User: The target is a universal stress protein from Alphaproteobacteria, possibly one domain of it, and the binder is a nanobody.
Target sequence: MYKKIIVAMALDHGIGAKALDVARSLKADGGEIYAVHVYEPLQGSVSAFVSEEAVNNALQKVKDALAERTRDAADVEGVLLKGHSGRAIADHAREVGADCIIIGSHKPGLRDFLIGSTAARVMRHAHCSVHLLR
Starting nanobody sequence: QVQLQESGGGLVQAGDSLRLSCTTSGSISSIIVMGWFRQAPGEEREFGASITTDGSTLYADSVKGRFTISRDNAKNTVYLQMNSLKAEDTAVYYCAALTIGGLGGNPLTVYWGQGTQVTVSS

Computed backbone of the complex, before any changes:
């Protein structure tokens, strides 16, 4: 059983109830679950579309929604990361000393045997166990 | 998915006014900013104006004071009122929506309309 579990999504999947149920099944007593959501900054001319303050305010609403959804689940903490999703997830796992990452294995519409680029990058760089959800 | 439909483009004379509309459909609750970009022939697409869900607006210097962005939440529509039009305002105008996801999907995504032509003759 794992002490610190990161639950992350592939690029086009969210954190679903199934992923959290799997995490709770793998968690040691007194263990922690981090529900991780990654965003990539706007680039090029599109960055002029909105002030950095407006983006940060909107992201705070995501953080607040995550906190609200986990209010009754004391073993789950929501975390919002900035960066490229696969690298950001693997780097965060190392930084917090996670011993398990749970992540989806493919994008919606891909065949079940294909692994999405985020999951592949996490597996390549992770220092800990990786559990792929199908 | 968010779908965007522009309307209101056309041919006008310099000094005239024109109002563009952009109606949104689909997963619209995730939209945090709506706005307009424009692209003149042979140029890069450039920012024009934007409006947040709470009504804050942002304008490029080239249109400030002449263009006004507004929204009608009941109709899921954003408007660009363009006054005192100049020949250099001739471009294809693109509506854009910035979405931010909750606990699922890519949290930052920009959706684009197909564009509407605005032509200002002197």
């Amino acid at each position: 059983m794992y002490k610190k579990i990161i639950v992350a999504m592939a690029l086009d999947h969210g954190i679903g109830a199934k992923a959290l149920d799997v995490a709770r099944s793998l968690k040691a007593d007194g263990g922690e679950i981090y529900a991780v959501h990654v965003y990539e900054p706007l680039q090029g001319s599109v960055s002029a579309f909105v002030s950095e303050e407006a983006v940060n305010n909107a992201l705070q609403k995501v953080k607040d929604a995550l906190a609200e959804r986990t209010r009754d689940a004391a073993d789950v903490e929501g975390v919002l990361l900035k960066g490229h999703s696969g690298r950001a997830i693997a780097d965060h796992a190392r930084e917090v000393g996670a011993d398990c990452i749970i992540i989806g294995s493919h994008k919606p519409g891909l065949r079940d045997f294909l692994i999405g680029s985020t999951a592949a990058r996490v597996m390549r760089h992770a220092h800990c166990s990786v559990h792929l959800l199908r | 998915q968010v779908q965007l439909q522009e309307s209101g483009g056309g041919l006008v004379q310099a000094g005239d006014s024109l109002r563009l509309s952009c109606t949104t459909s689909g997963s619209i609750s995730s939209i945090i900013v709506m706005g307009w970009f424009r692209q003149a022939p042979g140029e890069e697409r450039e920012f024009g104006a934007s409006i947040t869900t709470d009504g804050s607006t942002l304008y490029a210097d080239s249109v400030k004071g002449r263009f006004t962005i507004s929204r009608d939440n009941a109709k899921n529509t954003v408007y660009l009122q363009m006054n005192s039009l100049k020949a250099e305002d001739t471009a294809v105008y693109y509506c854009a929506a910035l979405t931010i996801g909750g606990l699922g999907g890519n949290p930052l995504t920009v959706y684009w309309g197909q564009g509407t032509q605005v032509t200002v003759s002197s």
Every structure and every change in binding discussed here is computed by a prediction model, not measured at the bench. Round 1 makes two substitutions in CDR3, the nanobody's third binding loop: p.Leu103His plus p.Leu108Ala. What do the old residues touch, and what happens?

Reply: Numbering runs straight along each chain. The binder's Leu103 lies against Leu66 and Arg69 on a target helix, and its Leu108 against the target's Tyr39 on a strand. Predicted binding is much reduced, so the starting design stays the running best. The model no longer settles on a pose for either new side chain. A likely reason is that both changes give up greasy bulk, one for a polar ring and one for a small methyl group, but the pair can't be separated here.

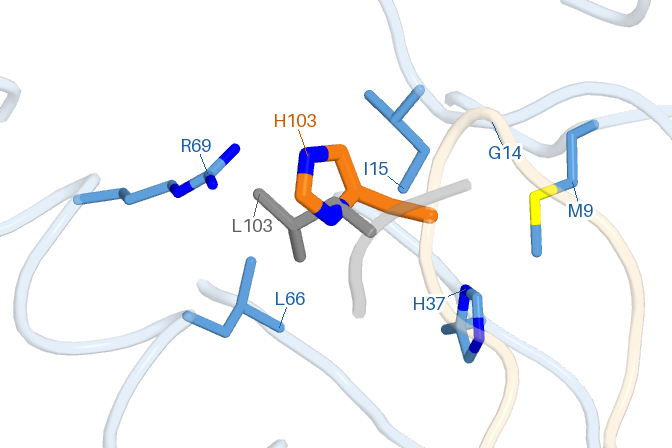
p.Leu103His, laid onto the earlier design's pose, with the old side chain in gray, the new one in orange and target residues including His37, Leu66 and Arg69 in blue. These views use one predicted model apiece and draw its polar contacts as dashes; the description keeps to bonds found in a majority of the models.

User: Round 2 is p.Val33Ile plus p.Ala97Trp, in CDR1 and CDR3. What is at stake there?

Reply: The binder's Val33 sits against the target's Phe49 and Val50, while its Ala97 only grazes Phe49. With both substitutions, predicted binding is much reduced, and the running best is still the starting design. Neither new residue is placed with confidence. Tryptophan is far larger than alanine, so crowding is a plausible cause, though the isoleucine came along with it and could share the blame.

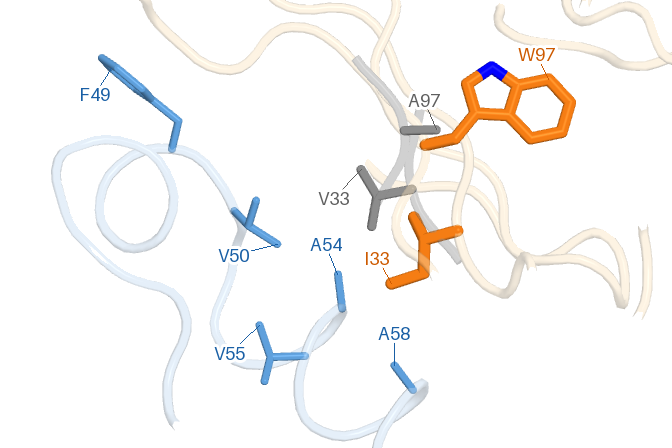
p.Val33Ile plus p.Ala97Trp, near target residues Phe49, Val50 and Ala58.

User: Round 3 pairs p.Thr52Ser in CDR2 with p.Ile100Leu in CDR3. Both are small changes. Do they matter?

Reply: Thr52 makes only slight contact with the target's Ala54. Ile100 nestles against Ala58 and Val62 on a target helix. Predicted binding is improved, and both substitutions are carried forward in a new running best. Leu100 keeps its two neighbors and adds the target's Lys61, while Ser52 has no lasting contact. Leucine is as greasy as isoleucine but differently shaped, which may let it cover more of the helix. Since the two came together, the credit can't be assigned for certain.

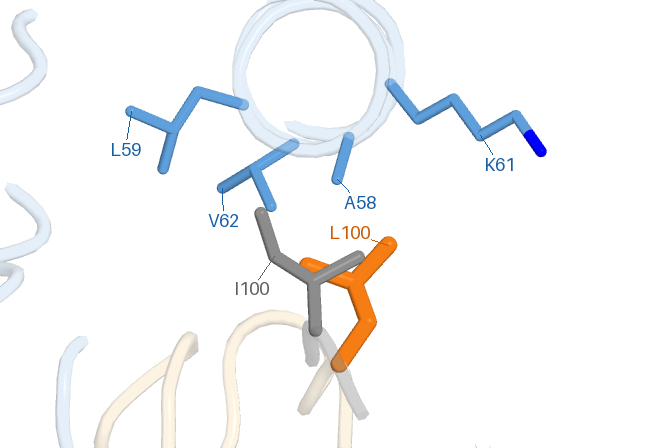
p.Ile100Leu, beside target residues Ala58, Lys61 and Val62.

User: Round 4 puts a large charged residue in the middle of CDR3: p.Gly104Arg. What was the glycine doing?

Reply: Very little: it brushes the target's Ala10, Asp12 and His37. Predicted binding is improved, and Arg104 joins the running best. Yet the new side chain makes only light contact with His37, so the contacts don't explain the gain. It is tempting to credit attraction between arginine and the acidic Asp12, but the model shows no such contact.

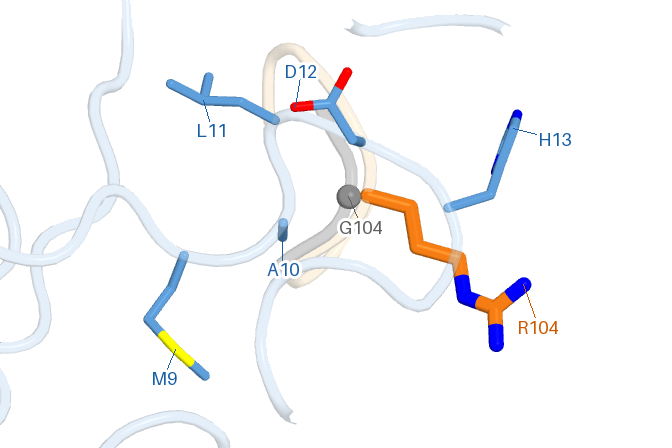
p.Gly104Arg, near target residues Ala10, Asp12 and His13.

User: Round 5 is p.Gly102Ile, two positions earlier in the same loop. Does that glycine have a job?

Reply: It does: its backbone hydrogen-bonds to the target's His37. Even so, predicted binding is improved, and Ile102 is carried forward. The new side chain lies against Lys61 and Val62 on the target helix, and the binder's Phe37 picks up Ser45. In exchange, the glycine's hydrogen bond is no longer seen and Leu100 lets go of Val62. Probably the added nonpolar surface against the helix outweighs those losses.

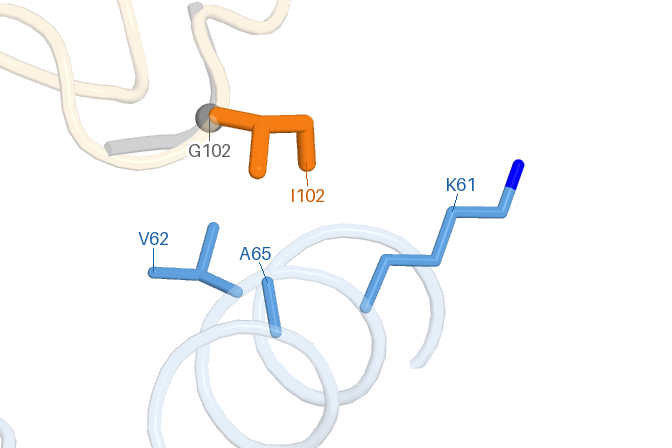
p.Gly102Ile, facing target residues Lys61, Val62 and Ala65.

User: Round 6 is p.Arg104Gly, which returns position 104 to glycine now that Ile102 is in place. Is the arginine still needed?

Reply: In the running best, Arg104 lightly touches the target's Ala10 and His37. Without it, predicted binding is reduced, so Arg104 stays. Gly104 brushes the same two residues, and the one listed loss is elsewhere, between the binder's Phe37 and the target's Ser45. Having no side chain at 104 seems to be a disadvantage, but the contacts don't show why.

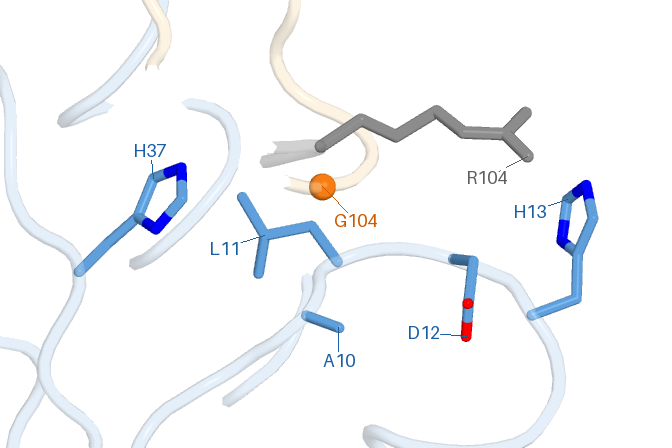
p.Arg104Gly, near target residues Ala10, Asp12 and His37.

User: Round 7 is p.Leu100Asn plus p.Leu108Ile. What do those leucines hold?

Reply: Leu100 rests on the target's Ala58 and Lys61, and Leu108 now rests on its Leu59. Predicted binding is much reduced, and the running best is kept. The model can't place either replacement reliably. Asparagine is polar where leucine was greasy, so it is the likelier culprit, but the isoleucine can't be cleared.

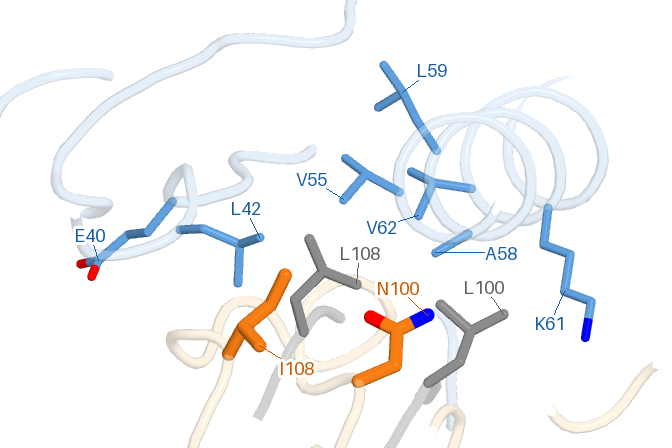
p.Leu100Asn plus p.Leu108Ile, among target residues Ala58, Leu59 and Lys61.

User: Round 8 is p.Val110Met, near the end of CDR3. Can a longer side chain find more to hold?

Reply: Val110 has only faint contact with the target's Leu42, Val46 and Phe49. Predicted binding is unchanged, and the valine stays in the running best. Met110 does settle against Val46 and Phe49, so it finds firmer contact with no predicted benefit. Both residues are nonpolar, which may be all this spot asks for.

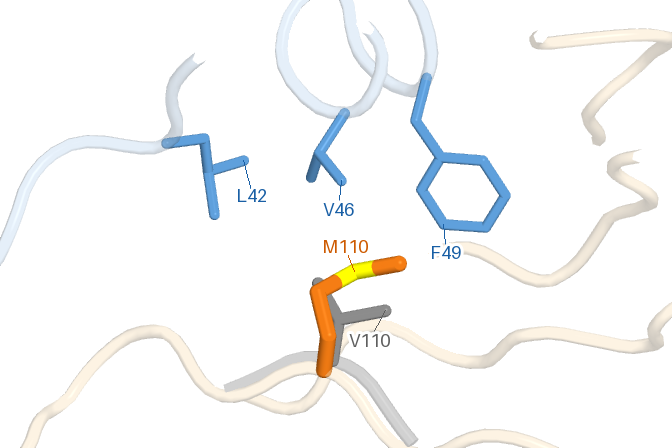
p.Val110Met, near target residues Leu42, Val46 and Phe49.

User: Round 9 is p.Pro107Tyr. What surrounds that proline?

Reply: It is in CDR3, against the target's His37, Tyr39 and Val62. With tyrosine there, predicted binding is much reduced, and Pro107 remains. No dependable placement emerges for the new residue. Tyrosine's ring is much bulkier than proline, and may simply not fit.

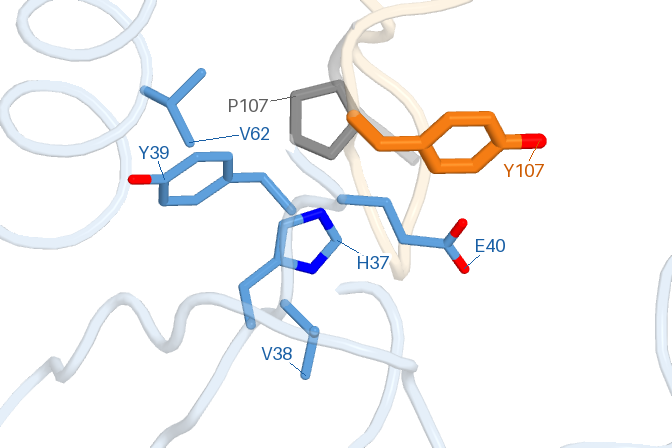
p.Pro107Tyr, laid onto the earlier design's pose, near target residues His37, Tyr39 and Val62.

User: Round 10 is next door: p.Asn106His. What does the asparagine contribute?

Reply: Its side chain hydrogen-bonds to the backbone of the target's Glu40 and rests against that residue. After the swap, predicted binding is much reduced, so Asn106 stays. His106 still hydrogen-bonds to Glu40 and lies against it, but its neighbors suffer: Ile102 loses Lys61, Leu103 loses His37, and Gly105 loses its backbone hydrogen bond to His37. The binder's Leu58 gains Ser51, which is little in return. Histidine's larger ring may push the loop out of place.

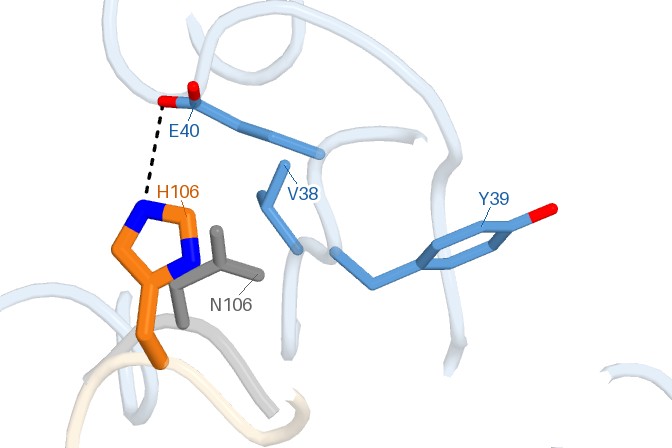
p.Asn106His, near target residues Val38, Tyr39 and Glu40.

User: Round 11 returns to position 107 with a flexible, greasy residue: p.Pro107Met. Does that suit His37, Tyr39 and Val62 on the target?

Reply: Predicted binding is reduced, and the proline is kept. Met107 holds Tyr39 and Val62 and reaches Leu59, but gives up His37. Around it, Asn106 loses its hydrogen bond to Glu40's backbone, Gly105 its backbone bond to His37, and Phe37 its contact with Ser45, though Arg104's backbone now bonds to His37. As with tyrosine, the extra size probably disturbs the loop.

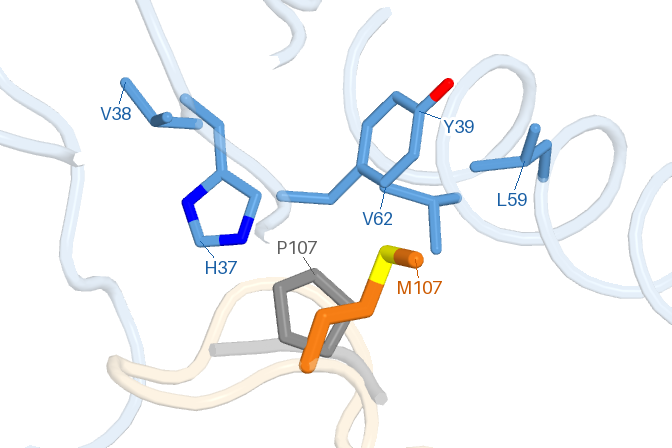
p.Pro107Met, near target residues His37, Tyr39, Leu59 and Val62.

User: Round 12 tries an aromatic residue at 104: p.Arg104Tyr. The arginine there only skims Ala10 and His37, so is there room to gain?

Reply: Predicted binding is reduced, and Arg104 stays. The tyrosine makes firmer contact, lying against the target's Asp12, and Leu103 gains Arg69, while Phe37 loses Ser45. An aromatic ring may be a poor partner for a charged aspartate, so more contact need not mean better predicted binding.

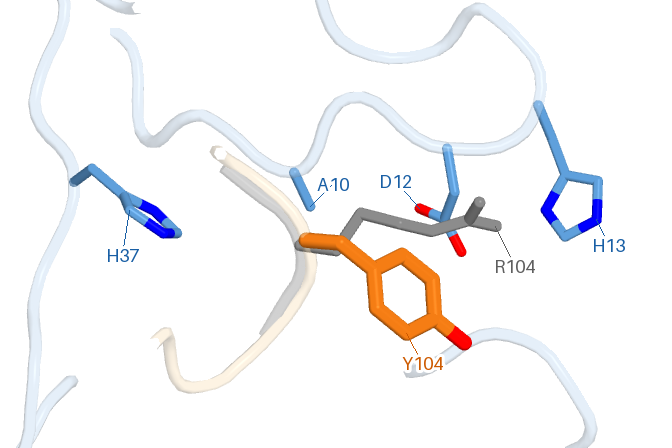
p.Arg104Tyr, near target residues Ala10, Asp12 and His37.

User: Round 13 is p.Arg104Thr, a small uncharged residue at the same spot. Does losing the charge matter?

Reply: Apparently not. Predicted binding is unchanged, and the running best keeps its arginine. Thr104 touches the target's His37 only lightly, much as Arg104 does. Since threonine does as well, a positive charge is unlikely to be what this position needs.

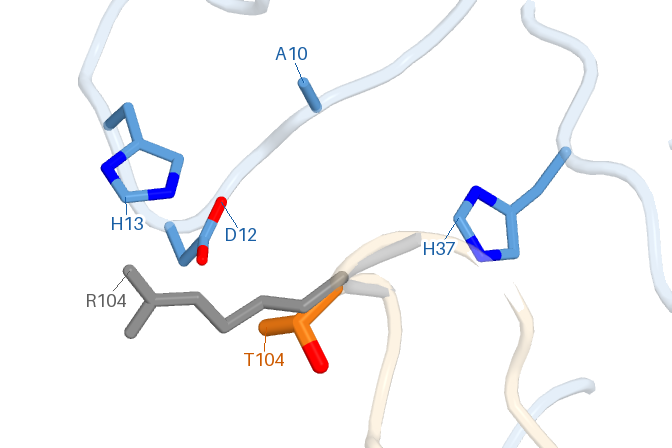
p.Arg104Thr, near target residues Asp12, His13 and His37.

User: Round 14 is p.Leu103Val, a trim of one carbon. What does Leu103 hold by now?

Reply: It is well buried, against the target's Leu11, His37, Ala65 and Leu66. With valine, predicted binding is reduced, and Leu103 remains. Val103 has only a faint touch on Asp12. Leu100 regains Val62, but Ile102 loses Lys61. The shorter side chain probably can't fill the pocket.

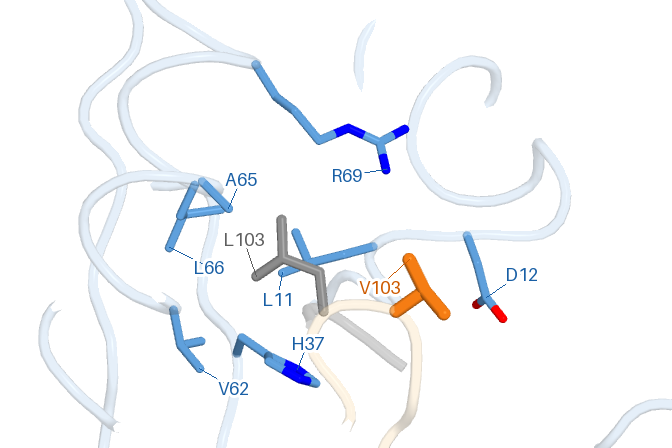
p.Leu103Val, near target residues Leu11, His37, Ala65 and Leu66.

User: Round 15 is p.Leu98Pro, at the start of CDR3. What does that leucine touch?

Reply: It sits among the target's Leu42, Phe49 and Val50. Predicted binding is much reduced, and Leu98 stays. The proline has no reliable modelled position. It is smaller and more rigid than leucine, so it likely can't fill the same greasy space.

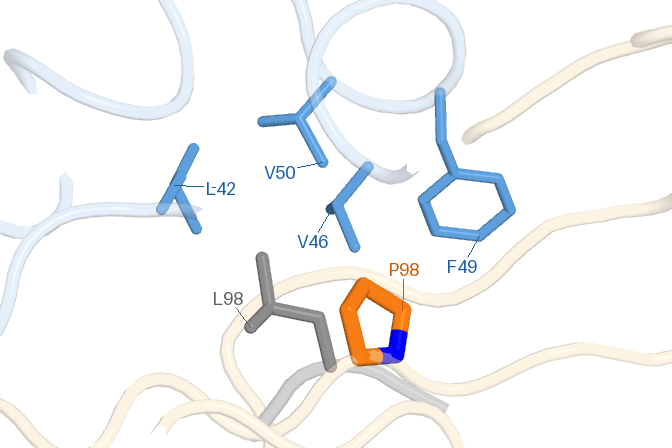
p.Leu98Pro, near target residues Leu42, Phe49 and Val50.

User: Round 16 is p.Gly105Ser plus p.Pro107Thr, which brings in two small polar residues. What do they replace?

Reply: Gly105 offers a backbone hydrogen bond to the target's His37, and Pro107 lies against His37, Tyr39 and Val62. Predicted binding is unchanged, so the running best stands. Ser105 hydrogen-bonds to Asp12 through both backbone and side chain, and Thr107 bonds to His37 while keeping Tyr39. Leu58 also gains Ser51, and Arg104's backbone bonds to His37. Against that, Ile102 loses Lys61 and Val62, and Phe37 loses Ser45. New polar contacts seem to offset lost greasy ones.

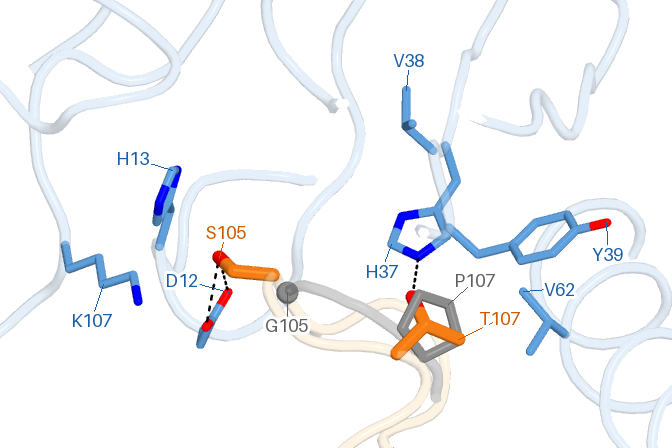
p.Gly105Ser plus p.Pro107Thr, near target residues Asp12, His37 and Tyr39.

User: With no more rounds to weigh, which design is the overall best?

Reply: The one set in round 5: the starting nanobody with p.Thr52Ser, p.Ile100Leu, p.Gly102Ile and p.Gly104Arg. Its predicted binding is much improved over the start, though the modelled interface is only moderately confident.
Final nanobody sequence: QVQLQESGGGLVQAGDSLRLSCTTSGSISSIIVMGWFRQAPGEEREFGASISTDGSTLYADSVKGRFTISRDNAKNTVYLQMNSLKAEDTAVYYCAALTLGILRGNPLTVYWGQGTQVTVSS

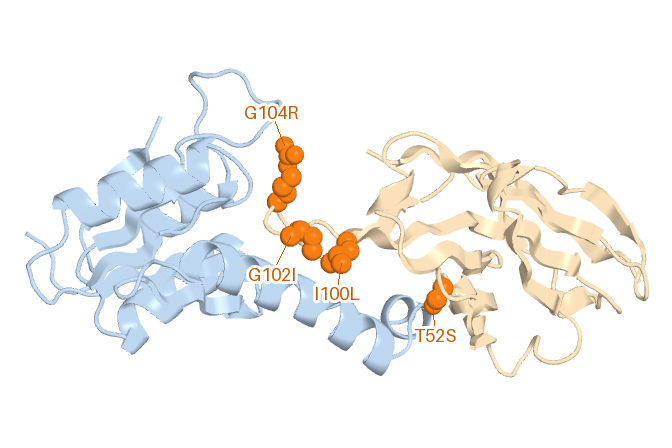
The whole final complex, target in pale blue and nanobody in pale orange, with the changed side chains Ser52, Leu100, Ile102 and Arg104 as orange spheres.

User: What does this target want from a binder?

Reply: The predictions favor a greasy CDR3 set against two nonpolar patches. On the first, around the target's Leu42, Phe49 and Val50, Leu98 should stay a leucine. Val33 also sits here, but its one test was tied to a bulky tryptophan at 97, so only the pair can be advised against.

On the second patch, the helix from Ala58 to Leu66, position 103 wants leucine's full size, since valine falls short. Isoleucine at 102 is the clearest gain, as it was tested alone. Leucine at 100 looks favorable and asparagine doubtful, but both were tested with a partner.

Near His37 to Glu40 on the target, size and polarity matter more. Position 106 favors asparagine over histidine. Position 107 favors compact proline over methionine or tyrosine; threonine is tolerated, at least alongside Ser105. At 104, arginine and threonine do equally well, and glycine and tyrosine do worse, for reasons the contacts leave open. Position 110 accepts valine or methionine.

What to avoid, on these predictions, is bulk at 106 and 107, shortened side chains at 98 and 103, and the assumption that more contact always means better binding.